The target was the Siphovirus-type tail component RIFT-related domain-containing protein from Bacillales.

Target sequence: MNGVKFNGVHCKAHQLTLISSKRHLLPENKDTYVEIPHKSGSFLIPDKSLKDVFIDVVFTLKKDTLPELFAAGRLIAAWLTTNDRQPLIFDDDPTYIYNAKVVSGITLEQLTDFEEIADFTVTFRCDPFPKGAV

Starting minibinder: GSITIPYLKKGPARPKDTGELVEAYSILLEYYDPDTDDERAARVRAYRQPDGTWRVLLPLGEVHAEGVKSEAEIIAAAARLLQ

Here is the predicted structure of the unmutated complex.
Amino acid sequence: MNGVKFNGVHCKAHQLTLISSKRHLLPENKDTYVEIPHKSGSFLIPDKSLKDVFIDVVFTLKKDTLPELFAAGRLIAAWLTTNDRQPLIFDDDPTYIYNAKVVSGITLEQLTDFEEIADFTVTFRCDPFPKGAV
Amino acid sequence: GSITIPYLKKGPARPKDTGELVEAYSILLEYYDPDTDDERAARVRAYRQPDGTWRVLLPLGEVHAEGVKSEAEIIAAAARLLQ
Repeated sequence: MNGVKFNGVHCKAHQLTLISSKRHLLPENKDTYVEIPHKSGSFLIPDKSLKDVFIDVVFTLKKDTLPELFAAGRLIAAWLTTNDRQPLIFDDDPTYIYNAKVVSGITLEQLTDFEEIADFTVTFRCDPFPKGAV
Repeated sequence: GSITIPYLKKGPARPKDTGELVEAYSILLEYYDPDTDDERAARVRAYRQPDGTWRVLLPLGEVHAEGVKSEAEIIAAAARLLQ
């Protein structure tokens, strides 16, 4: 299986093809590094609390006509727009449930007039601990 | 498993780096193995270069291949993404 489910709806319900995803293995601490003039390196102020994780997913959408492509794009944008974070689950790792909200602008990358296919990247901002992680 | 080409078109496009109208390919490949239910996809664009070759790009603009000489070689370069 090659896809992702968000807010209870699988991307294939919108006829999206998942091309790639960029998933970080480790969240970042909220550390601060202070640069000191004329001294090599930096002073670390550690903070064990974690920053949110950002996941980029690249989708491709293909339709028979340009009007159908743009109409599908609007429905996809409605699906990806939420007020609160929602479950994000990848088919290749279904035990990990990310709590995610889309934070990117969602635009169909404009291609030439000859293409009925568009690519776009969705950036999910997620809690740093996926549910179900061991 | 087998590879199919659900989308292949050639037409005029303007790559972001030059803005010049050139010939371009827009290609989607899919791989499916019915024994394992394994699915993969590869998406590329290719732009004609001044020297007559093609430069093949991933969707986010990373160069995947350069100096590519034909449609068949563009498809072969894209198919390597499915391996």

All structures and binding changes described here were computed by structure prediction, not measured.

Step 1 introduced G11R/Y31R/R43H into the starting binder, and predicted affinity fell. R43 had lain against the target's I19, I117 and D119 and formed salt bridges with E115 and D119. The shorter, mostly neutral histidine hydrogen-bonded to D119 but lost both bridges and the I19 contact. Binder R11 reached the target's L111 and T112, while position 31 stayed off the interface. The lost charge pairing was a plausible cause, although the mutations were not separated.

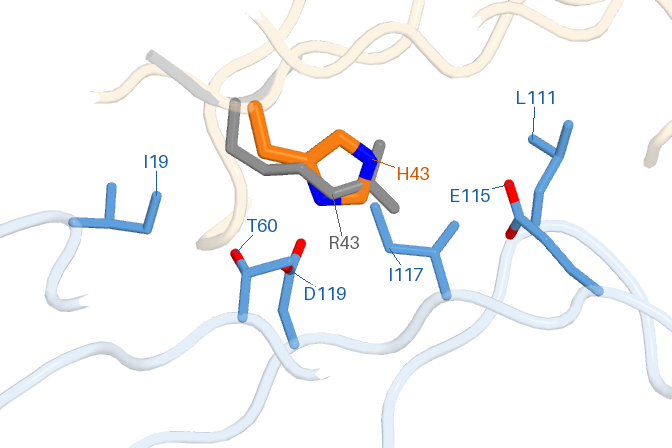
R43H is shown with target residues I19, E115, I117 and D119, with the old side chain in gray, the new one in orange and the target's residues in blue. These views use one predicted model apiece and draw its polar contacts as dashes; the text goes by what most predictions agree on, which may be fewer bonds.

Step 2, Y7L, was computed to be strongly unfavorable. Y7, on the binder's second strand, had rested against the target's K62 and I117 and hydrogen-bonded to E116, including its backbone. Leucine kept the K62 and I117 contacts but not the hydrogen bonds, and binder S26 also lost hold of target E115. Hydrophobic bulk alone was apparently no substitute for tyrosine's ring and hydroxyl.

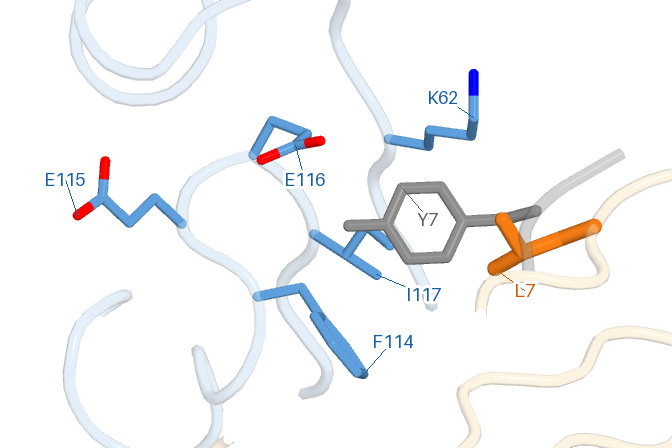
Y7L is shown beside target residues K62, E115, E116 and I117.

In step 3, A13M left predicted affinity essentially unchanged. Alanine had touched the target's T112, and the longer methionine extended to F114 and E115 as well, while binder S26 lost its contact with F114. The additional reach brought no evident benefit, and the starting design remained the baseline.

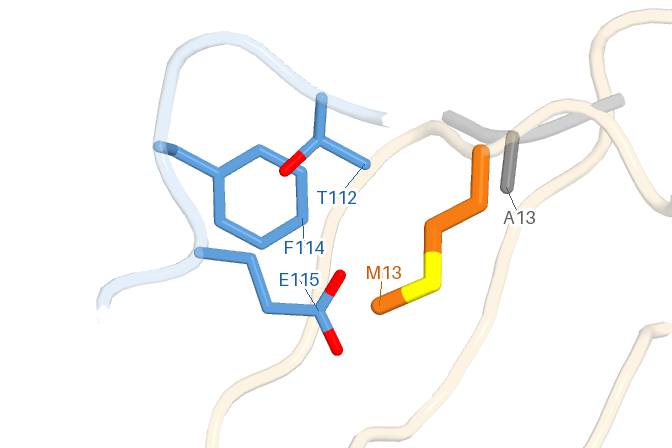
A13M is shown with target residues T112, F114 and E115.

P6G/Y7F/L28I, in step 4, underperformed the baseline in silico. Phenylalanine still met the target's K62 and I117 but, lacking a hydroxyl, made no hydrogen bonds to E116. Binder I28 kept the I117 contact and added T60, position 6 stayed marginal, and binder R45 lost its salt bridge to target E115. The result was consistent with a role for the Y7 hydroxyl without isolating it.

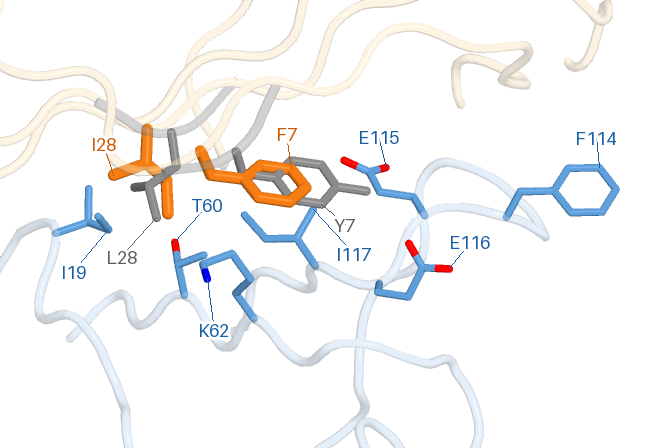
Y7F and L28I are shown near target residues T60, K62, E116 and I117.

Step 5 tested L28F/A41V/P59K, which was predicted to destabilize the complex severely. The variant could not be placed reliably on the target, so its contacts were unknown. In the baseline, binder L28 lay against target I117, A41 grazed the region around T17 and I19, and P59 met V58 and D119. All three replacements were larger, which may have crowded the interface.

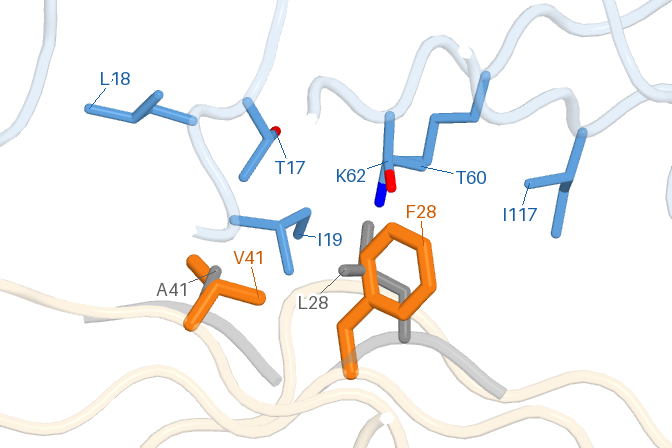
L28F and A41V are shown with target residues T17, L18, I19 and I117.

With R14I/S26A/R45I in step 6, predicted affinity fell. Binder position 14 lay off the interface in both forms. S26A removed a hydrogen bond to the target's E115, and R45I exchanged salt bridges with E115 and D119 and a contact with L111 for contacts with D113 and F114. Binder R43 also lost its bridge to E115. Weaker polar pairing with this acidic patch may have contributed, but no single mutation could be held responsible.

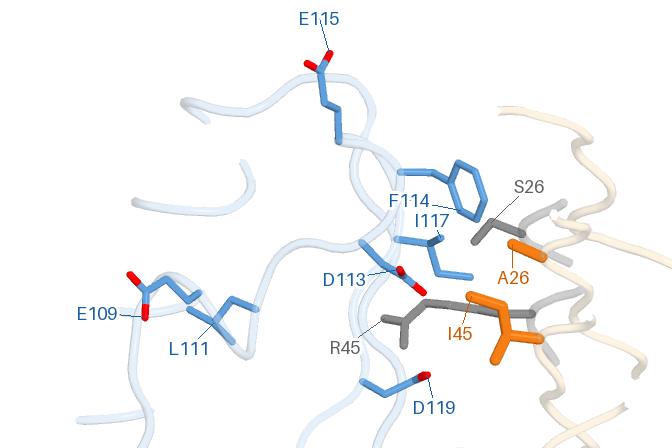
R45I and S26A are shown with target residues L111, D113, F114, E115 and D119.

Step 7, G11V/R40L/P59V, outperformed the baseline in silico. Where glycine had only brushed the target's F114, V11 set a hydrophobic side chain against L111 and T112, and binder A13 also gained L111. V59 kept proline's contact with target D119 but not V58, and position 40 remained peripheral. Binder Y7 moved its hydrogen bonding from target E116 to E115. Better coverage of the L111 loop was a possible explanation, though the individual contributions were unresolved. All three mutations were carried into the new baseline.

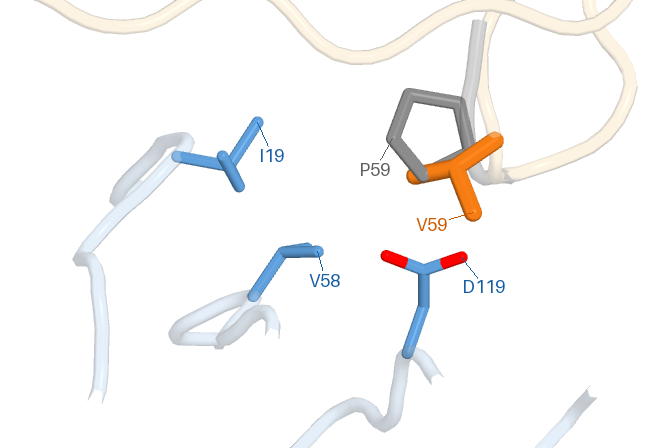
P59V is shown with target residues I19, V58 and D119.

In step 8, Y7F/K16R/E39T was expected to hurt binding substantially. F7 kept its contacts with the target's K62, E115 and I117 but lost the hydrogen bond to E115. T39 made a backbone hydrogen bond with target N2 but could not replace glutamate's salt bridge to K12. A new bridge between binder R16 and target E109 was evidently not enough to rescue the combination.

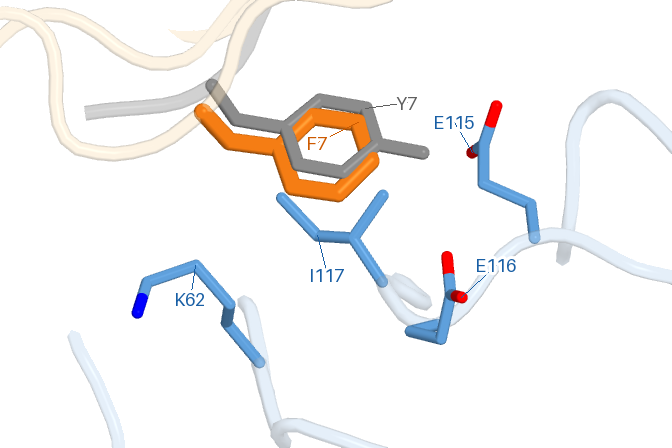
Y7F is shown among target residues K62, E115, E116 and I117.

Predicted affinity fell sharply in step 9, with R45V. The arginine, on the binder's fourth strand, had hydrogen-bonded to the backbone of target E109, leaned on L111 and paired with D119. Valine retained only the L111 contact. Binder V11 and A24 also lost L111, and R43 lost I19, so the cost could have come from the missing polar contacts or from disturbed packing nearby.

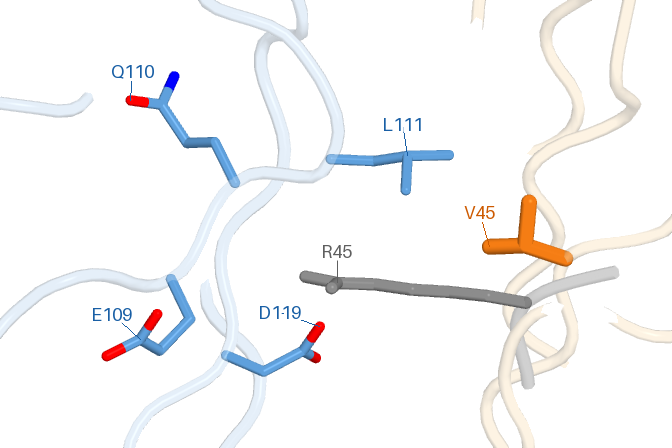
R45V is shown with target residues E109, L111 and D119.

Step 10, L60N, was computed to be roughly neutral and was not retained. Leucine, in a binder loop, had touched the target's V58, whereas asparagine made no consistent contact. The neighboring binder V59 picked up V58 instead, which may have compensated.

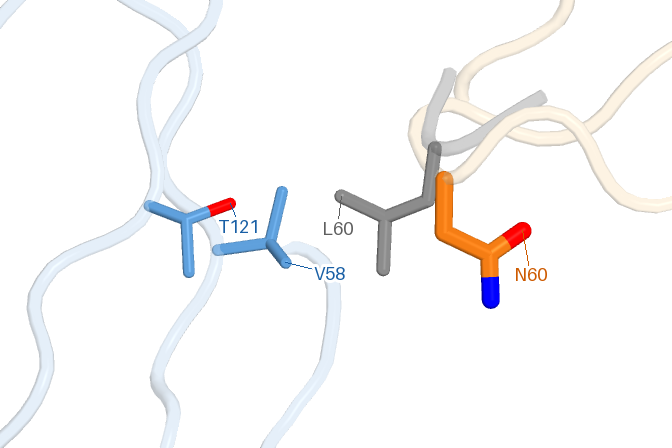
L60N is shown near target residues V58 and T121.

Step 11 combined E39Q/V59S/L60Y and underperformed by a wide margin in silico. The uncharged Q39 lost both the salt bridge to target K12 and the hydrogen bond to the N2 backbone. S59 and Y60 made only glancing contacts, where valine and leucine had rested on the target's D119 and V58. Two separate parts of the interface thus loosened together, and either could have accounted for the result.

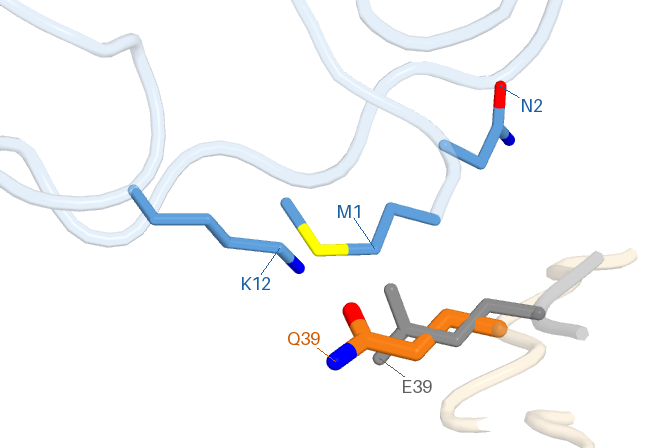
E39Q is shown with target residues M1, N2 and K12.

With R45A in step 12, predicted affinity rose. Like valine, alanine kept the target's L111 contact and gave up the polar interactions with E109 and D119, so those interactions were evidently dispensable. Binder V11 gained target E115, P12 gained F114 and V59 gained L111, while V11, A24 and Y47 lost L111. A small side chain may have let the target loop settle in a way that the bulkier, branched valine did not, although the contacts alone did not explain so wide a difference. R45A joined the baseline.

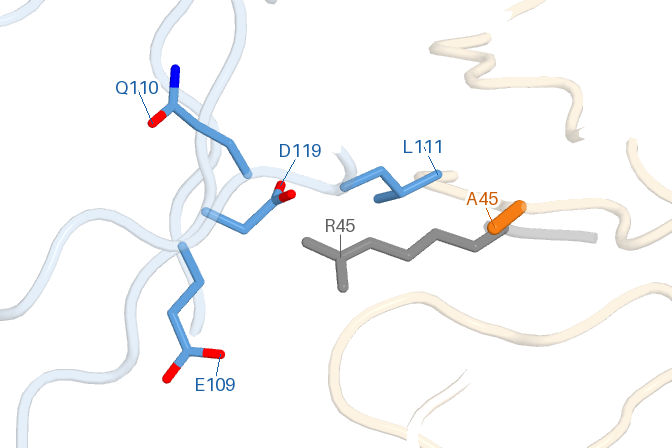
R45A is shown with target residues E109, L111 and D119.

S26V/L28F/A41G, in step 13, was computed to be highly unfavorable, and no dependable binding mode emerged. In the baseline, binder S26 hydrogen-bonded to target E115, which a valine side chain cannot do, and L28 sat against T60 and I117. L28F had also been present in step 5, suggesting that an aromatic ring fitted poorly there, but it was never tested alone.

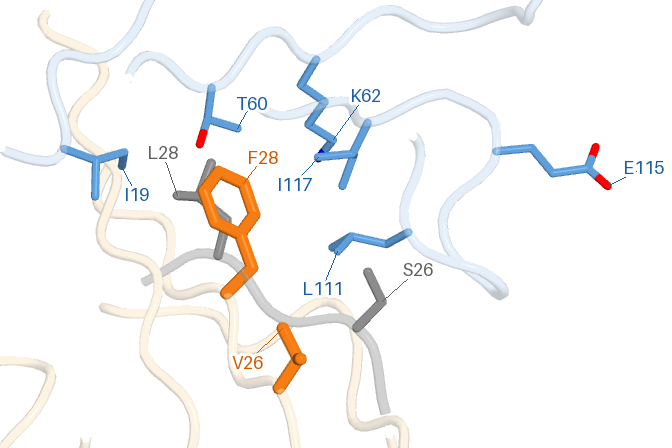
L28F and S26V are shown with target residues T60, K62, E115 and I117.

Step 14, E39V, was predicted to destabilize the complex markedly. Glutamate had contacted the target's M1 and N2, hydrogen-bonded to the N2 backbone and formed a salt bridge with K12. Valine was left with only a backbone hydrogen bond to N2, and binder R43 and A45 lost target I19 and L111, respectively. Together with the threonine and glutamine variants, this single mutation pointed to a need for negative charge opposite K12.

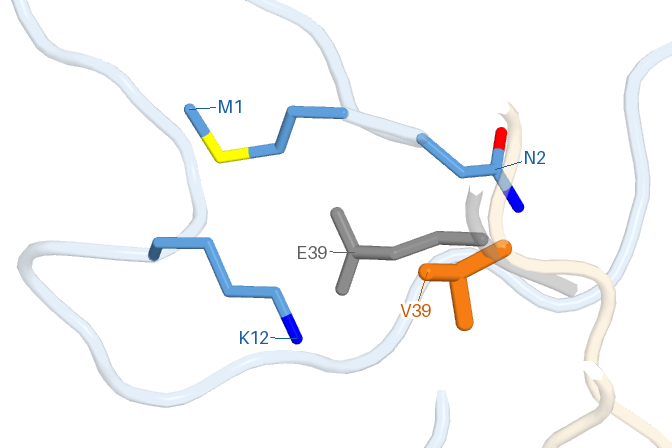
E39V is shown beside target residues M1, N2 and K12.

In step 15, R43K lowered predicted affinity steeply, leaving the binder without a reliable position on the target. Arginine had spanned the target's I19 and I117 and formed a salt bridge with D119. Because lysine preserved the charge, the result suggested that the site also depended on arginine's reach and its flat guanidinium group, which can donate several hydrogen bonds at once.

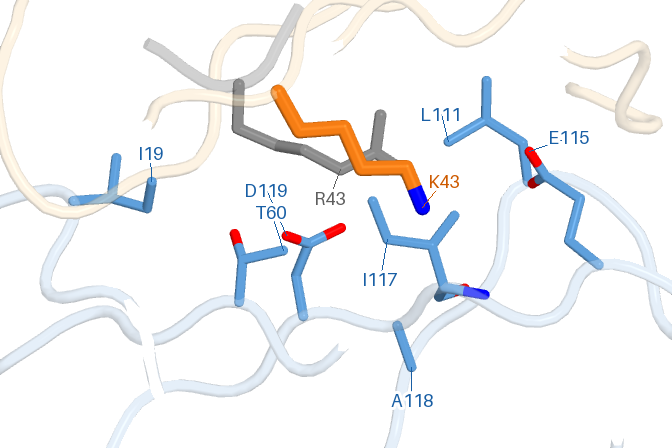
R43K, laid onto the baseline's pose, is shown with target residues I19, I117 and D119.

Step 16 introduced P6S/S26P/R43T, which was expected to hurt greatly; the modelled complex was too uncertain to interpret. Threonine lacked the length and charge with which R43 had engaged target D119. Proline removed the S26 hydroxyl that bonded to target E115 and may also have distorted the binder's third strand. Binder P6 had been only loosely associated with target K62.

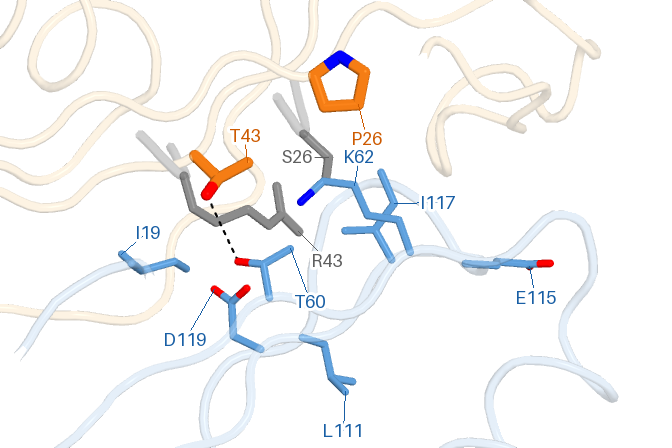
R43T and S26P are shown with target residues I19, E115, I117 and D119.

E30N/E39V/L60Q, in step 17, fell far below the baseline in silico and likewise gave no trustworthy placement. Binder E30 had only skirted the target's T17, while L60 had by then come to rest against D119 and F120. Since E39V was already strongly unfavorable alone, the result said little about the other two mutations.

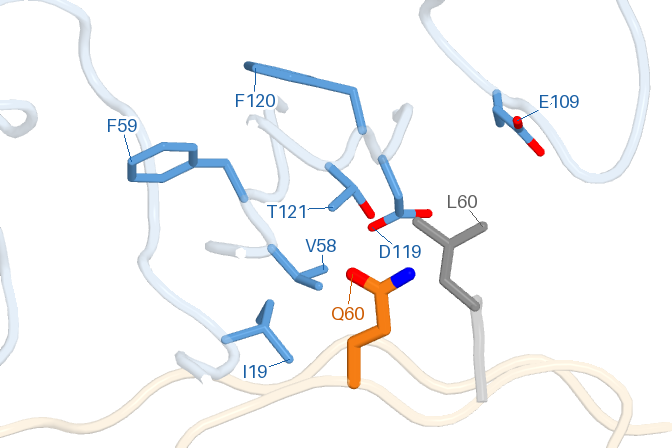
L60Q, laid onto the baseline's pose, is shown with target residues V58, D119 and F120.

In step 18, V11R/E30D/R43H produced a large drop in predicted affinity. Binder R11 kept target F114, bonded to the D113 backbone and formed a salt bridge with E116, but gave up valine's contacts with T112 and E115. Binder Y7 shifted from E115 to E116, and position 30 stayed marginal. As in step 1, H43 replaced the D119 salt bridge with a hydrogen bond and lost I19, again implicating the loss of R43, though R11 was present both times.

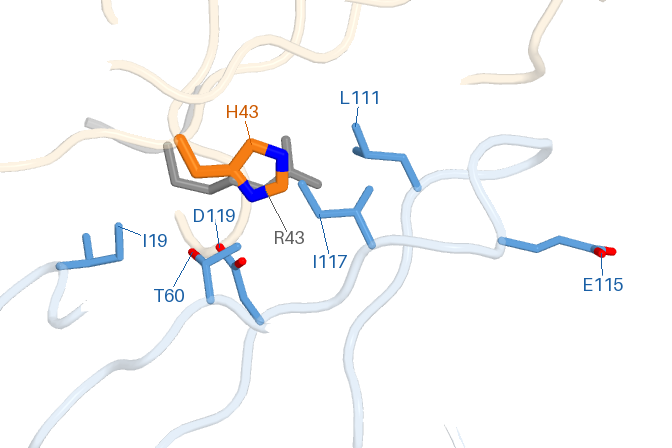
R43H is shown with target residues I19, T60, I117 and D119.

The best design was the baseline from step 12, which carried G11V/R40L/R45A/P59V and outperformed the starting binder in silico, with a confidently modelled interface.

Final sequence: GSITIPYLKKVPARPKDTGELVEAYSILLEYYDPDTDDELAARVAAYRQPDGTWRVLLVLGEVHAEGVKSEAEIIAAAARLLQ

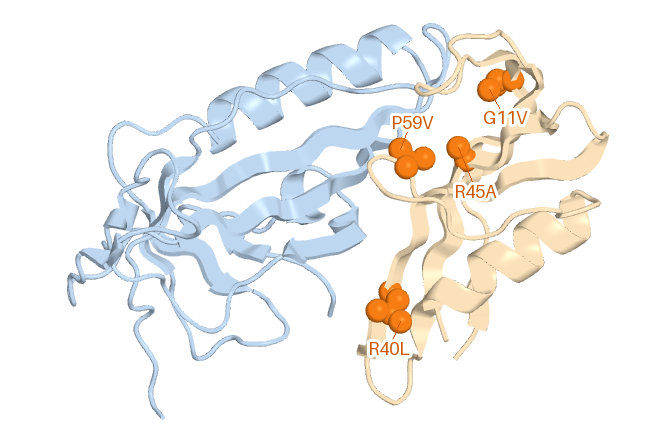
The final complex is shown with the target in pale blue, the binder in pale orange and the side chains that differ from the start as orange spheres.

Overall, the predictions favored a binder that preserved three anchors: tyrosine at position 7, lying against the target's K62 and I117 and hydrogen-bonding to E115; glutamate at 39, paired with K12 beside the target's N terminus; and arginine at 43, spanning I19 and I117 and paired with D119. A single substitution at each was computed to be very costly, even lysine for arginine.

Around these anchors, the predictions favored compact nonpolar side chains facing the target loop from L111 to E115. The clearest case was alanine at binder position 45, while valines at 11 and 59 were supported only as part of a combination with R40L. Serine at 26, bonded to target E115, and leucine at 28, against T60 and I117, appeared worth keeping, although neither was varied alone. Binder positions 13 and 60 tolerated methionine and asparagine, respectively, without predicted gain. The changes to avoid were loss of the Y7 hydroxyl, loss of charge at 39, any tested replacement of R43, valine at 45 and, less certainly, isoleucine at 45 or phenylalanine at 28.